# Fitting an antibody to a PqqD family peptide modification chaperone

The site on this PqqD family peptide modification chaperone mixes exposed hydrophobic side chains with charged residues and backbone groups that need hydrogen-bond partners. An antibody Fv must cover the greasy surface without stranding the polar groups beside it. Every structure and outcome here is a computed prediction, not a laboratory measurement.

Target: MMKNDRNVLEMIPVRNEKILWEVKEDKVLLTINRDRTFDRLMNKLFKTPLKTTVELEEFGSFVWQKCDGTNTIGDLSNLLEENFGEKAHPVLERLLIYMKSLRENNFIHLK

Starting antibody: VH: EVKLLESGPGLVAPSESLSITCTISGFSLTDYGVSWIRQPPGKGLEWLGVISHEGYTVFNSLFKSRLSITRDNSKSQVFLEMDSLQTDDTAMYYCAKLNDALAMEYWGQGTSVTVSS VL: EIVMTQSPKFMSTSIGDRVNITCKATQNVGRSLTWYQQKPGQSPQALIFLASLPMTGVPARFTGSGSGTDFTLTINNVKSEDLADYFCLQGGGDSLTFGSGTKLEIK

Structure prediction before any mutation:
């Protein structure tokens, strides 16, 4: 049985509100608090409260800023094409992979 | 612009010690750690150790009895010391900037060390 | 100690092909996995971090996937400049450990 509960293009990515972020030199910089209990090497290297800083590249920075709960994945695909043109190609395949990556890292959720 | 540059002795006699200096620019050692890696000729990468931005060190267990990593933040330098070199310690030695996700974003060009009589 | 096993050791491919390179960890490393490319005569360069996030400047044809113990680097539409050795690096244990490496050759 092929089960397709929703068209993925209709899903709406929303940033995880617990992640602080800012724009620096046209790139998004995420700041994530880490749970010390499960990061063995990090606990040996750092004694102050753990924060992980993640810099998103140009494509990811654009996408992140648009994951505000107002854009479907289809909308994001169109916005990427409009903003980057050929540089974003293949737009939809690339976007879907990136959305999966953000979700697996708990940076966004899909509603 | 981030840069790292390794400077070492080139040739070391067996049983002697190795000292390599990593000089950095474009970031502060109080913000990011530096990792040391080596690559024997024609072989893969071997992680040696790291010094964090807070000054703590962790070493590869295979090397930790022979390794010391220290730094001088005011000179933007990190130092690798390795004792009791043998011919199988012949390798390219690299330093690299370590980010908060434990990725080595920027690498030096490496310095070649040959251990030979 | 976490051992990282890469497959294949060697791969010969044609321009335009899709290539998959895998790393398998002996213990769960979460998403703390970075992929590196080392072109002949050059220092390694980071491609993908946190298993799947691209580094700045990395072409879109490089993607990473997986979590836990099984990770894949995929190169779509291989180009001649992709001739290199590829390494994974885990950071989920007590230390950093590189994978054994994959040499990619272009026919």
């Amino acid at each position: 049985m092929m089960k397709n509960d929703r068209n993925v293009l209709e899903m709406i990515p929303v940033r995880n509100e617990k992640i602080l972020w800012e724009v620096k030199e046209d790139k998004v910089l995420l700041t994530i608090n880490r749970d010390r209990t499960f990061d063995r090497l990090m606990n040996k290297l750092f004694k102050t409260p753990l924060k992980t800083t993640v810099e998103l590249e140009e494509f990811g920075s654009f996408v992140w800023q648009k994951c505000d709960g107002t854009n479907t994945i289809g909308d994001l695909s169109n916005l990427l094409e409009e903003n980057f043109g050929e540089k974003a190609h293949p737009v939809l395949e690339r976007l879907l992979i990136y959305m999966k990556s953000l979700r697996e890292n708990n940076f966004i959720h899909l509603k | 612009e981030v840069k790292l540059l390794e400077s070492g002795p080139g040739l070391v006699a067996p049983s002697e010690s190795l000292s390599i200096t990593c000089t950095i620019s474009g970031f502060s050692l109080t913000d990011y750690g530096v990792s040391w890696i080596r690559q024997p000729p024609g072989k893969g990468l071997e992680w040696l150790g790291v010094i964090s931005h807070e000054g703590y060190t962790v070493f590869n267990s295979l090397f930790k009895s022979r390794l010391s990593i220290t730094r001088d933040n005011s000179k933007s330098q990190v130092f690798l010391e390795m004792d009791s070199l043998q011919t199988d310690d012949t390798a390219m030695y690299y330093c690299a900037k370590l980010n908060d996700a434990l990725a080595m974003e920027y690498w030096g060009q490496g310095t070649s060390v040959t251990v030979s009589s | 100690e976490i051992v990282m096993t890469q497959s294949p050791k060697f791969m010969s491919t044609s321009i335009g092909d899709r290539v998959n390179i895998t790393c398998k960890a002996t213990q769960n490393v979460g998403r703390s996995l970075t992929w590196y490319q080392q072109k002949p005569g050059q220092s390694p360069q980071a491609l993908i971090f946190l298993a799947s996030l691209p580094m700045t400047g990395v072409p879109a044809r490089f993607t990473g996937s997986g979590s836990g113990t099984d990770f894949t680097l995929t190169i779509n539409n291989v180009k001649s400049e992709d001739l290199a050795d590829y390494f994974c690096l885990q950071g989920g244990g007590d230390s950093l450990t590189f994978g054994s490496g994959t040499k990619l050759e272009i026919k």

Numbering is sequential along each chain. Antibody residues are marked heavy or light, and unmarked residues belong to the target. Each round modifies the running best and is compared with it.

## The Thr53 strand and the Phe38 to Phe46 stretch

Round 1 makes the change heavy D100S in CDR-H3, where the aspartate rests against Thr52 and Thr53 and hydrogen-bonds to the latter's backbone and side chain. The change is predicted to be tolerated, without gain, and is not kept. Serine retains the Thr52 contact and the backbone bond, suggesting that the carboxylate is dispensable.

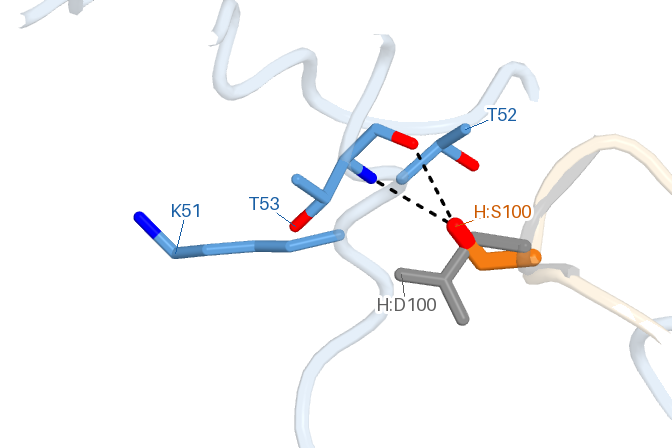
Heavy D100S is shown beside Lys51, Thr52 and Thr53, with the old side chain gray, the new one orange and the target's residues blue. Throughout, dashed lines are the polar contacts of just the one model drawn; the text goes by what most predictions agree on, which may be fewer bonds.

Round 2 tests light S32N, at a CDR-L1 serine with no consistent target contact. Predicted binding is essentially unchanged, and the starting design remains the running best. Asparagine bonds to the Phe38 backbone and light Asn28 settles against that residue, but the new bond may only repay the cost of displacing water.

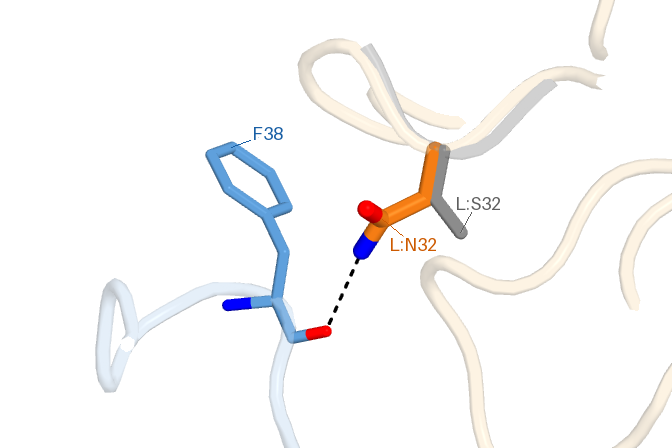
Light S32N is shown with Phe38.

In round 3, heavy G33L adds a side chain to a CDR-H1 position that makes no lasting contact. This is predicted to be advantageous and becomes the running best. Leucine nestles against Met42, Leu45 and Phe46, while light Leu50 gains contact with Val54. Heavy Glu54 loses its hold on Phe46, Lys47 and Thr48, so burying the hydrophobic patch apparently outweighs those interactions.

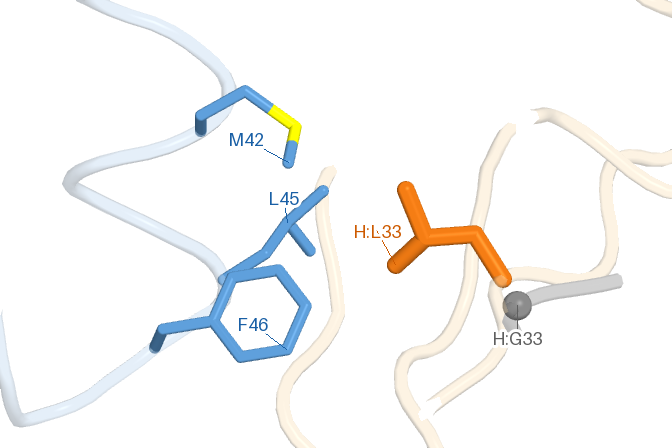
Heavy G33L is shown with Met42, Leu45 and Phe46.

## CDR-H3 and the surface around Val54

Round 4 combines heavy D100S and A101T with light S32N and L33F. Heavy Asp100 touches Thr52 and bonds to the Thr53 backbone, heavy Ala101 grazes Thr52, and neither light residue engages the target. Predicted binding is stronger, and all four changes are carried forward.

Heavy Ser100 keeps the backbone bond, heavy Thr101 brushes Thr52, Thr53 and Val54, and light Asn32 bonds to the Phe38 backbone. Light Phe33 stays out of contact. Heavy D100S and light S32N were each neutral alone, so the gain may come from the other changes or from the combination.

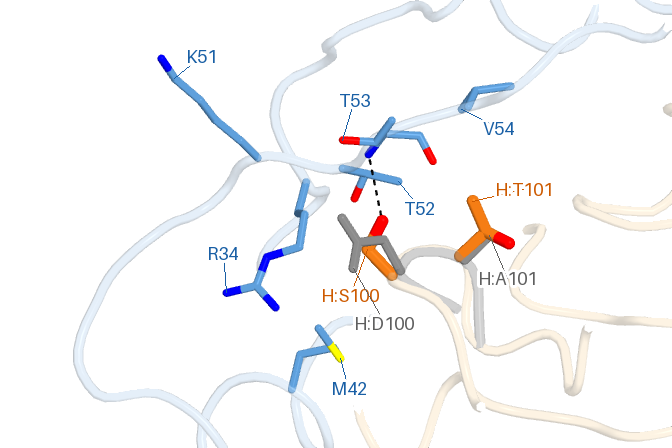
Heavy D100S and A101T are shown with Arg34, Met42 and the segment from Lys51 to Val54.

Round 5 introduces heavy S100N, replacing the serine bonded to the Thr53 backbone. The change is predicted to be damaging and is dropped. Asparagine preserves that bond, touches Thr52 and bonds through its backbone to Arg34. These contacts do not explain the loss, although a larger polar group may be costly to bury here.

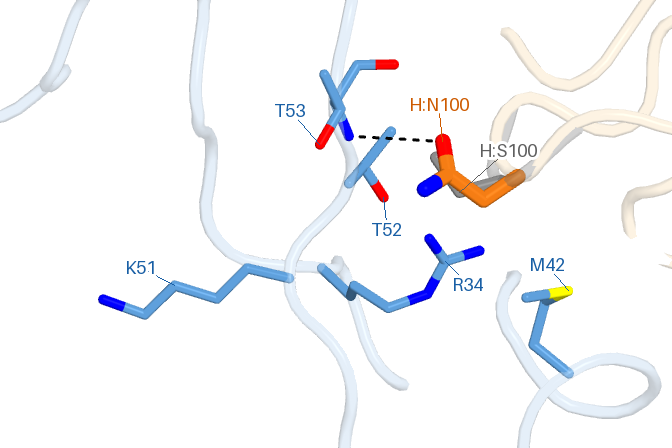
Heavy S100N is shown with Arg34, Met42, Thr52 and Thr53.

Round 6 turns to the framework with light F49L, where phenylalanine lies against Val54. Weaker predicted binding leaves the running best in place. Leucine hardly reaches Val54, and light Pro54 and light Thr56 lose contact with Glu57 and Lys27, respectively. The ring probably both covers the valine and supports neighbouring CDR-L2.

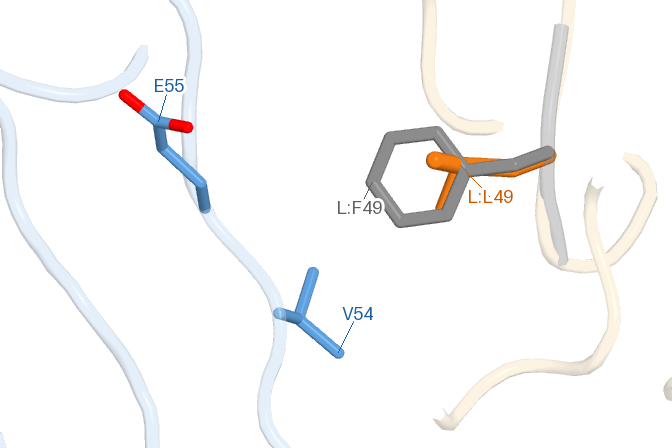
Light F49L is shown with Val54 and Glu55.

Round 7 pairs heavy V50M, at a valine touching Leu45, with heavy T101W, at the threonine skimming Thr52 to Val54. Predicted binding is far weaker, and neither is kept. Methionine adds contact with Leu41, while tryptophan spreads across Ile32, Arg34, Phe38 and the strand, bonding to the Thr53 backbone. However, heavy Ser100 loses its own bond there and heavy Leu33 leaves Met42. The added bulk seems to displace established contacts, though neither change can be blamed separately.

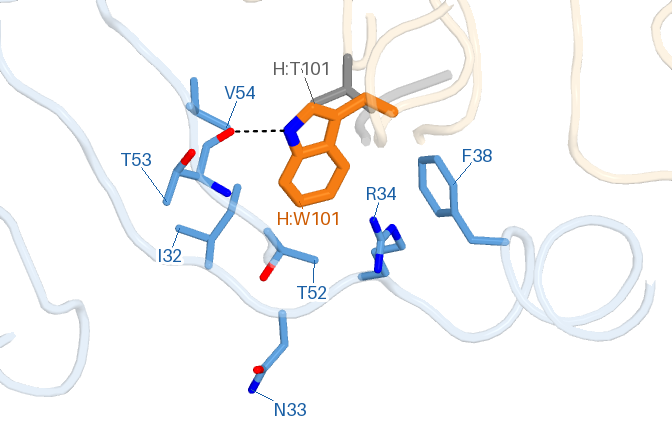
Heavy T101W is shown with Ile32, Arg34, Phe38, Thr52, Thr53 and Val54.

## The light-chain loops and their heavy-chain neighbours

Round 8 makes light G93E in CDR-L3, whose glycine forms a backbone-to-backbone hydrogen bond with Leu41. The change is predicted to be severely damaging and is discarded. No reliable binding arrangement emerges, so new contacts cannot be assigned. Glycine plausibly permits a close approach or backbone shape that glutamate cannot, even with positively charged Arg40 nearby.

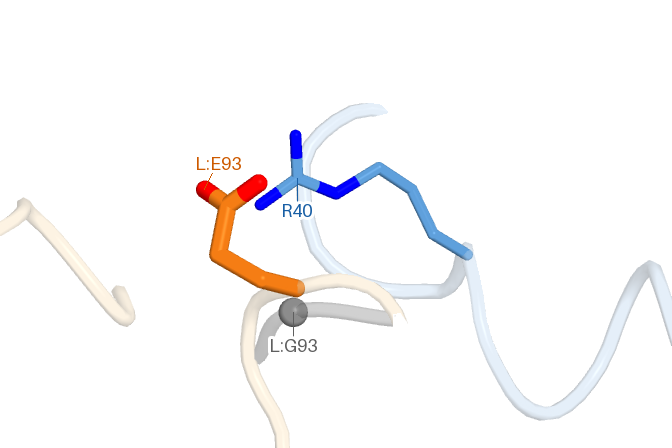
Light G93E, superimposed on the earlier design's pose, is shown with Arg40.

Round 9 brings together heavy V58Y and S100N with light V29F and G92L. Heavy Val58 contacts Leu41, Lys44 and Leu45, and heavy Ser100 bonds to Thr53. Light Val29 grazes Phe38, while light Gly92 skims Thr37, Phe38 and Arg40. The set greatly weakens predicted binding and is not retained.

Heavy Tyr58 misses Leu45, and heavy Asn100 exchanges the Thr53 bond for contact with Met42 and Thr52. Light Phe29 gains nothing, light Leu92 has no stable contact, and light Asn32 loses its Phe38 bond. Heavy S100N was already unfavorable alone, and the other enlargements may compound the poor fit.

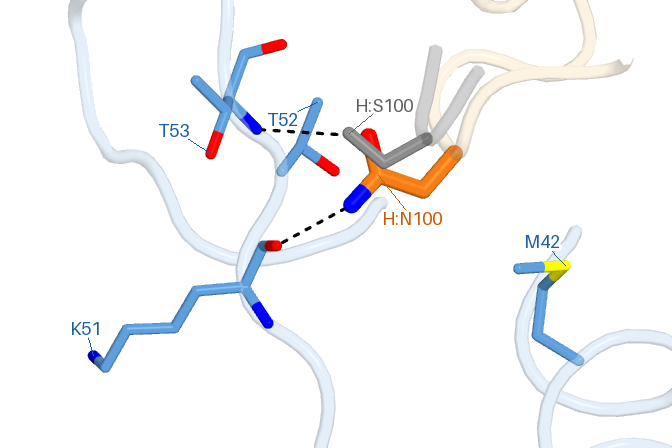
Heavy S100N is shown with Met42, Lys51, Thr52 and Thr53.

Round 10 tests light P54H in CDR-L2, where proline sits against Glu57 and Tyr98. Predicted binding weakens, so proline stays. Histidine keeps the Glu57 contact but loses Tyr98, suggesting that proline's compact, rigid ring better suits the aromatic side chain.

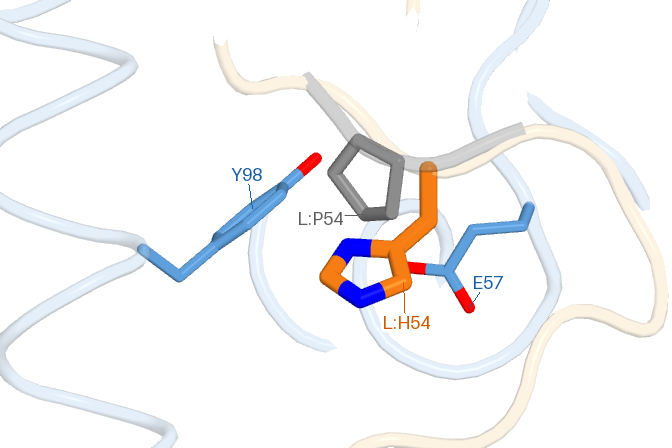
Light P54H is shown with Glu57 and Tyr98.

Round 11 combines heavy Y56Q and S100T with light R31H and G92E. Heavy Tyr56 lies on Leu45 and Lys47, and heavy Ser100 bonds to Thr53. Light Arg31 forms a salt bridge with Glu104 and a hydrogen bond with Asn105, while light Gly92 skims Thr37, Phe38 and Arg40. Together they are predicted to be damaging, and the running best stands.

Heavy Gln56 loses Lys47, and light His31 bonds to the Glu104 backbone but forms no salt bridge. Heavy Thr100 keeps the Thr53 bond and reaches Arg34 and Met42. Light Glu92 remains marginal, while adjacent light Gly93 loses its Leu41 bond. Any of these losses could contribute.

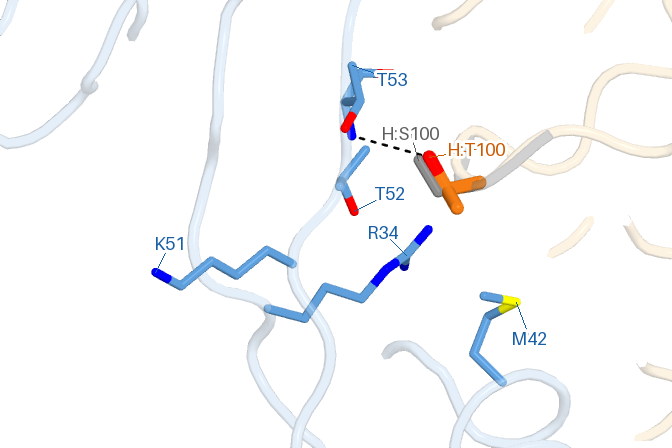
Heavy S100T is shown with Arg34, Met42, Thr52 and Thr53.

## The central strands and the charged rim

Round 12 joins heavy A103V, at a CDR-H3 alanine with no regular target contact, to light L50M, at the leucine touching Val54. The pair is predicted to be advantageous and forms the new running best. Methionine still touches Val54, the new valine stays off the target, and light Asp94 loses some packing against Arg40. The contacts leave the gain unexplained; a more adaptable fit by methionine or better loop support by valine is possible.

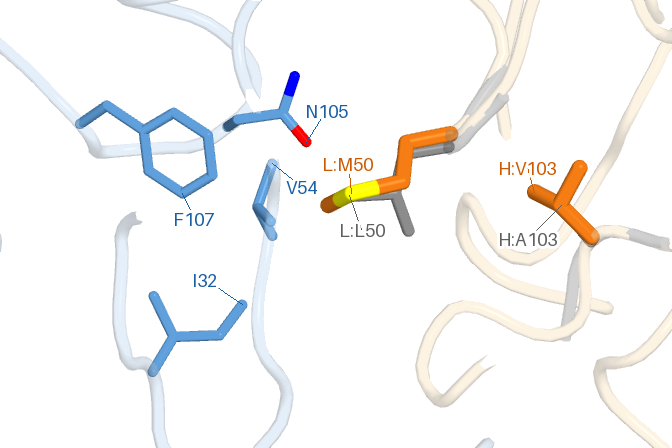
Light L50M and heavy A103V are shown with Ile32, Val54, Asn105 and Phe107.

Round 13 makes light V29L, N32Y, D94Q and S95L. Light Val29 grazes Phe38, and light Asn32 now bonds to Asp39 as well as the Phe38 backbone. Light Asp94 forms salt bridges with Arg40 and Lys44, while light Ser95 brushes Leu41. Predicted binding is weaker, and the set is abandoned.

Neither leucine gains a contact. Tyrosine packs against Phe38 and Asp39 but bonds only to Asp39. Glutamine touches both basic residues and bonds to Lys44, without charge pairing. Light Arg31 also loses its Glu104 salt bridge and Asn105 bond, so poorer electrostatic matching is a plausible cause.

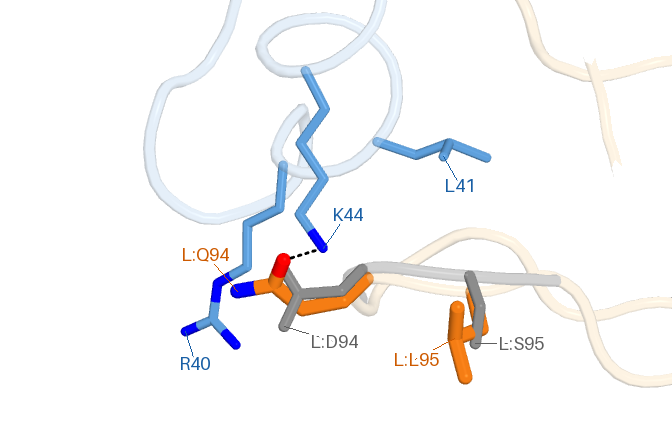
Light D94Q and S95L are shown with Arg40, Leu41 and Lys44.

Round 14 restores aspartate with heavy S100D, where serine bonds to the Thr53 backbone and, through its own backbone, to Arg34. The reversal is predicted to be damaging, and serine stays. Aspartate regains Thr52 and the Thr53 side chain but loses Arg34, while heavy Thr101 slips off Thr52 and heavy Tyr56 loses a bond to Lys47. Since the two residues were equivalent in round 1, the preference for serine probably depends on the changes made around it.

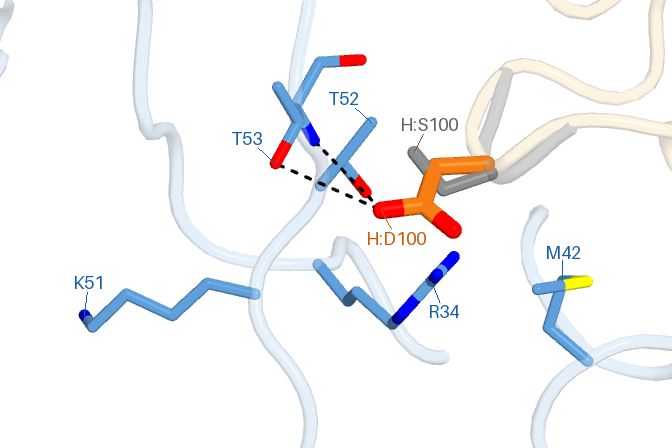
Heavy S100D is shown with Arg34, Met42, Thr52 and Thr53.

Round 15 pairs light G30L, at a glycine just touching Phe38, with light D94K, at the aspartate bridging Arg40 and Lys44. Predicted binding falls sharply, and both are rejected. The complex has no dependable modelled arrangement. Lysine would be expected to repel the basic pair, though leucine could also distort CDR-L1.

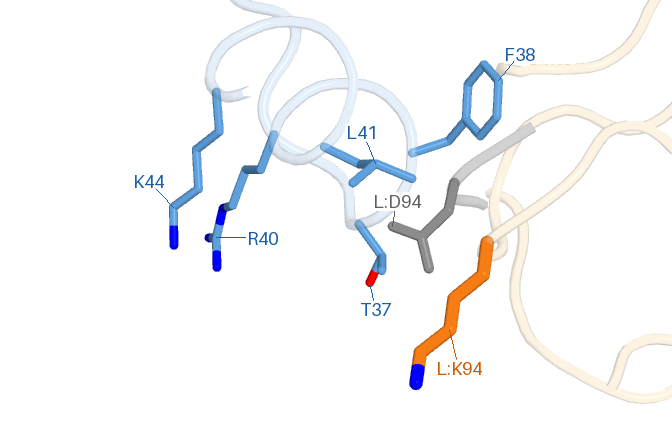
Light D94K is shown with Thr37, Phe38, Arg40, Leu41 and Lys44.

## What the target asks of a binder

The best design overall comes from round 12 and carries heavy G33L, D100S, A101T and A103V with light S32N, L33F and L50M. Its interface is confidently modelled, and its predicted binding is far stronger than that of the starting antibody.

Final antibody: VH: EVKLLESGPGLVAPSESLSITCTISGFSLTDYLVSWIRQPPGKGLEWLGVISHEGYTVFNSLFKSRLSITRDNSKSQVFLEMDSLQTDDTAMYYCAKLNSTLVMEYWGQGTSVTVSS VL: EIVMTQSPKFMSTSIGDRVNITCKATQNVGRNFTWYQQKPGQSPQALIFMASLPMTGVPARFTGSGSGTDFTLTINNVKSEDLADYFCLQGGGDSLTFGSGTKLEIK

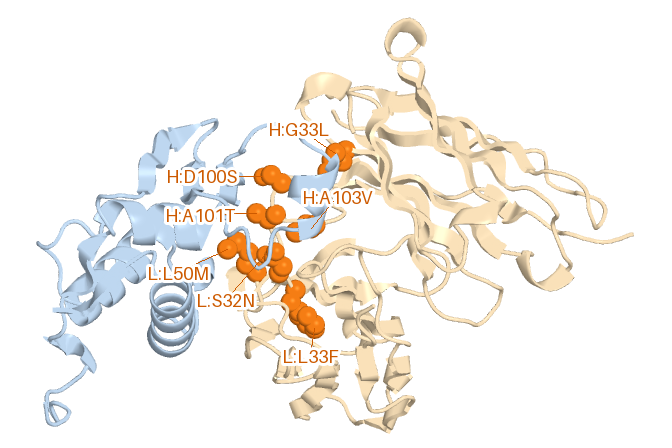
The final complex is shown with the target pale blue, the binder pale orange and side chains that differ from the start as orange spheres.

The predictions favor hydrophobic cover for Leu41, Met42, Leu45 and Phe46. Leucine at heavy 33 is the clearest individual gain, alongside the retained heavy Val50, Tyr56 and Val58. They also favor an aromatic ring at light 49 against Val54, accompanied by light Met50, and proline at light 54 against Tyr98.

Near the target's backbone, the modelled preference is for compact residues: serine at heavy 100 beside Thr53, and glycine at light 93 beside Leu41. At the rim, the predictions favor keeping light Asp94 opposite Arg40 and Lys44, and light Arg31 opposite Glu104, although these positions were changed only in combinations.

They argue against reversing or removing those charges, against glutamate at light 93, and against combinations of bulky residues where the fit is already close. Additional contacts appear worthwhile chiefly when they cover exposed hydrophobic surface without crowding the backbone hydrogen bonds at Leu41 and Thr53.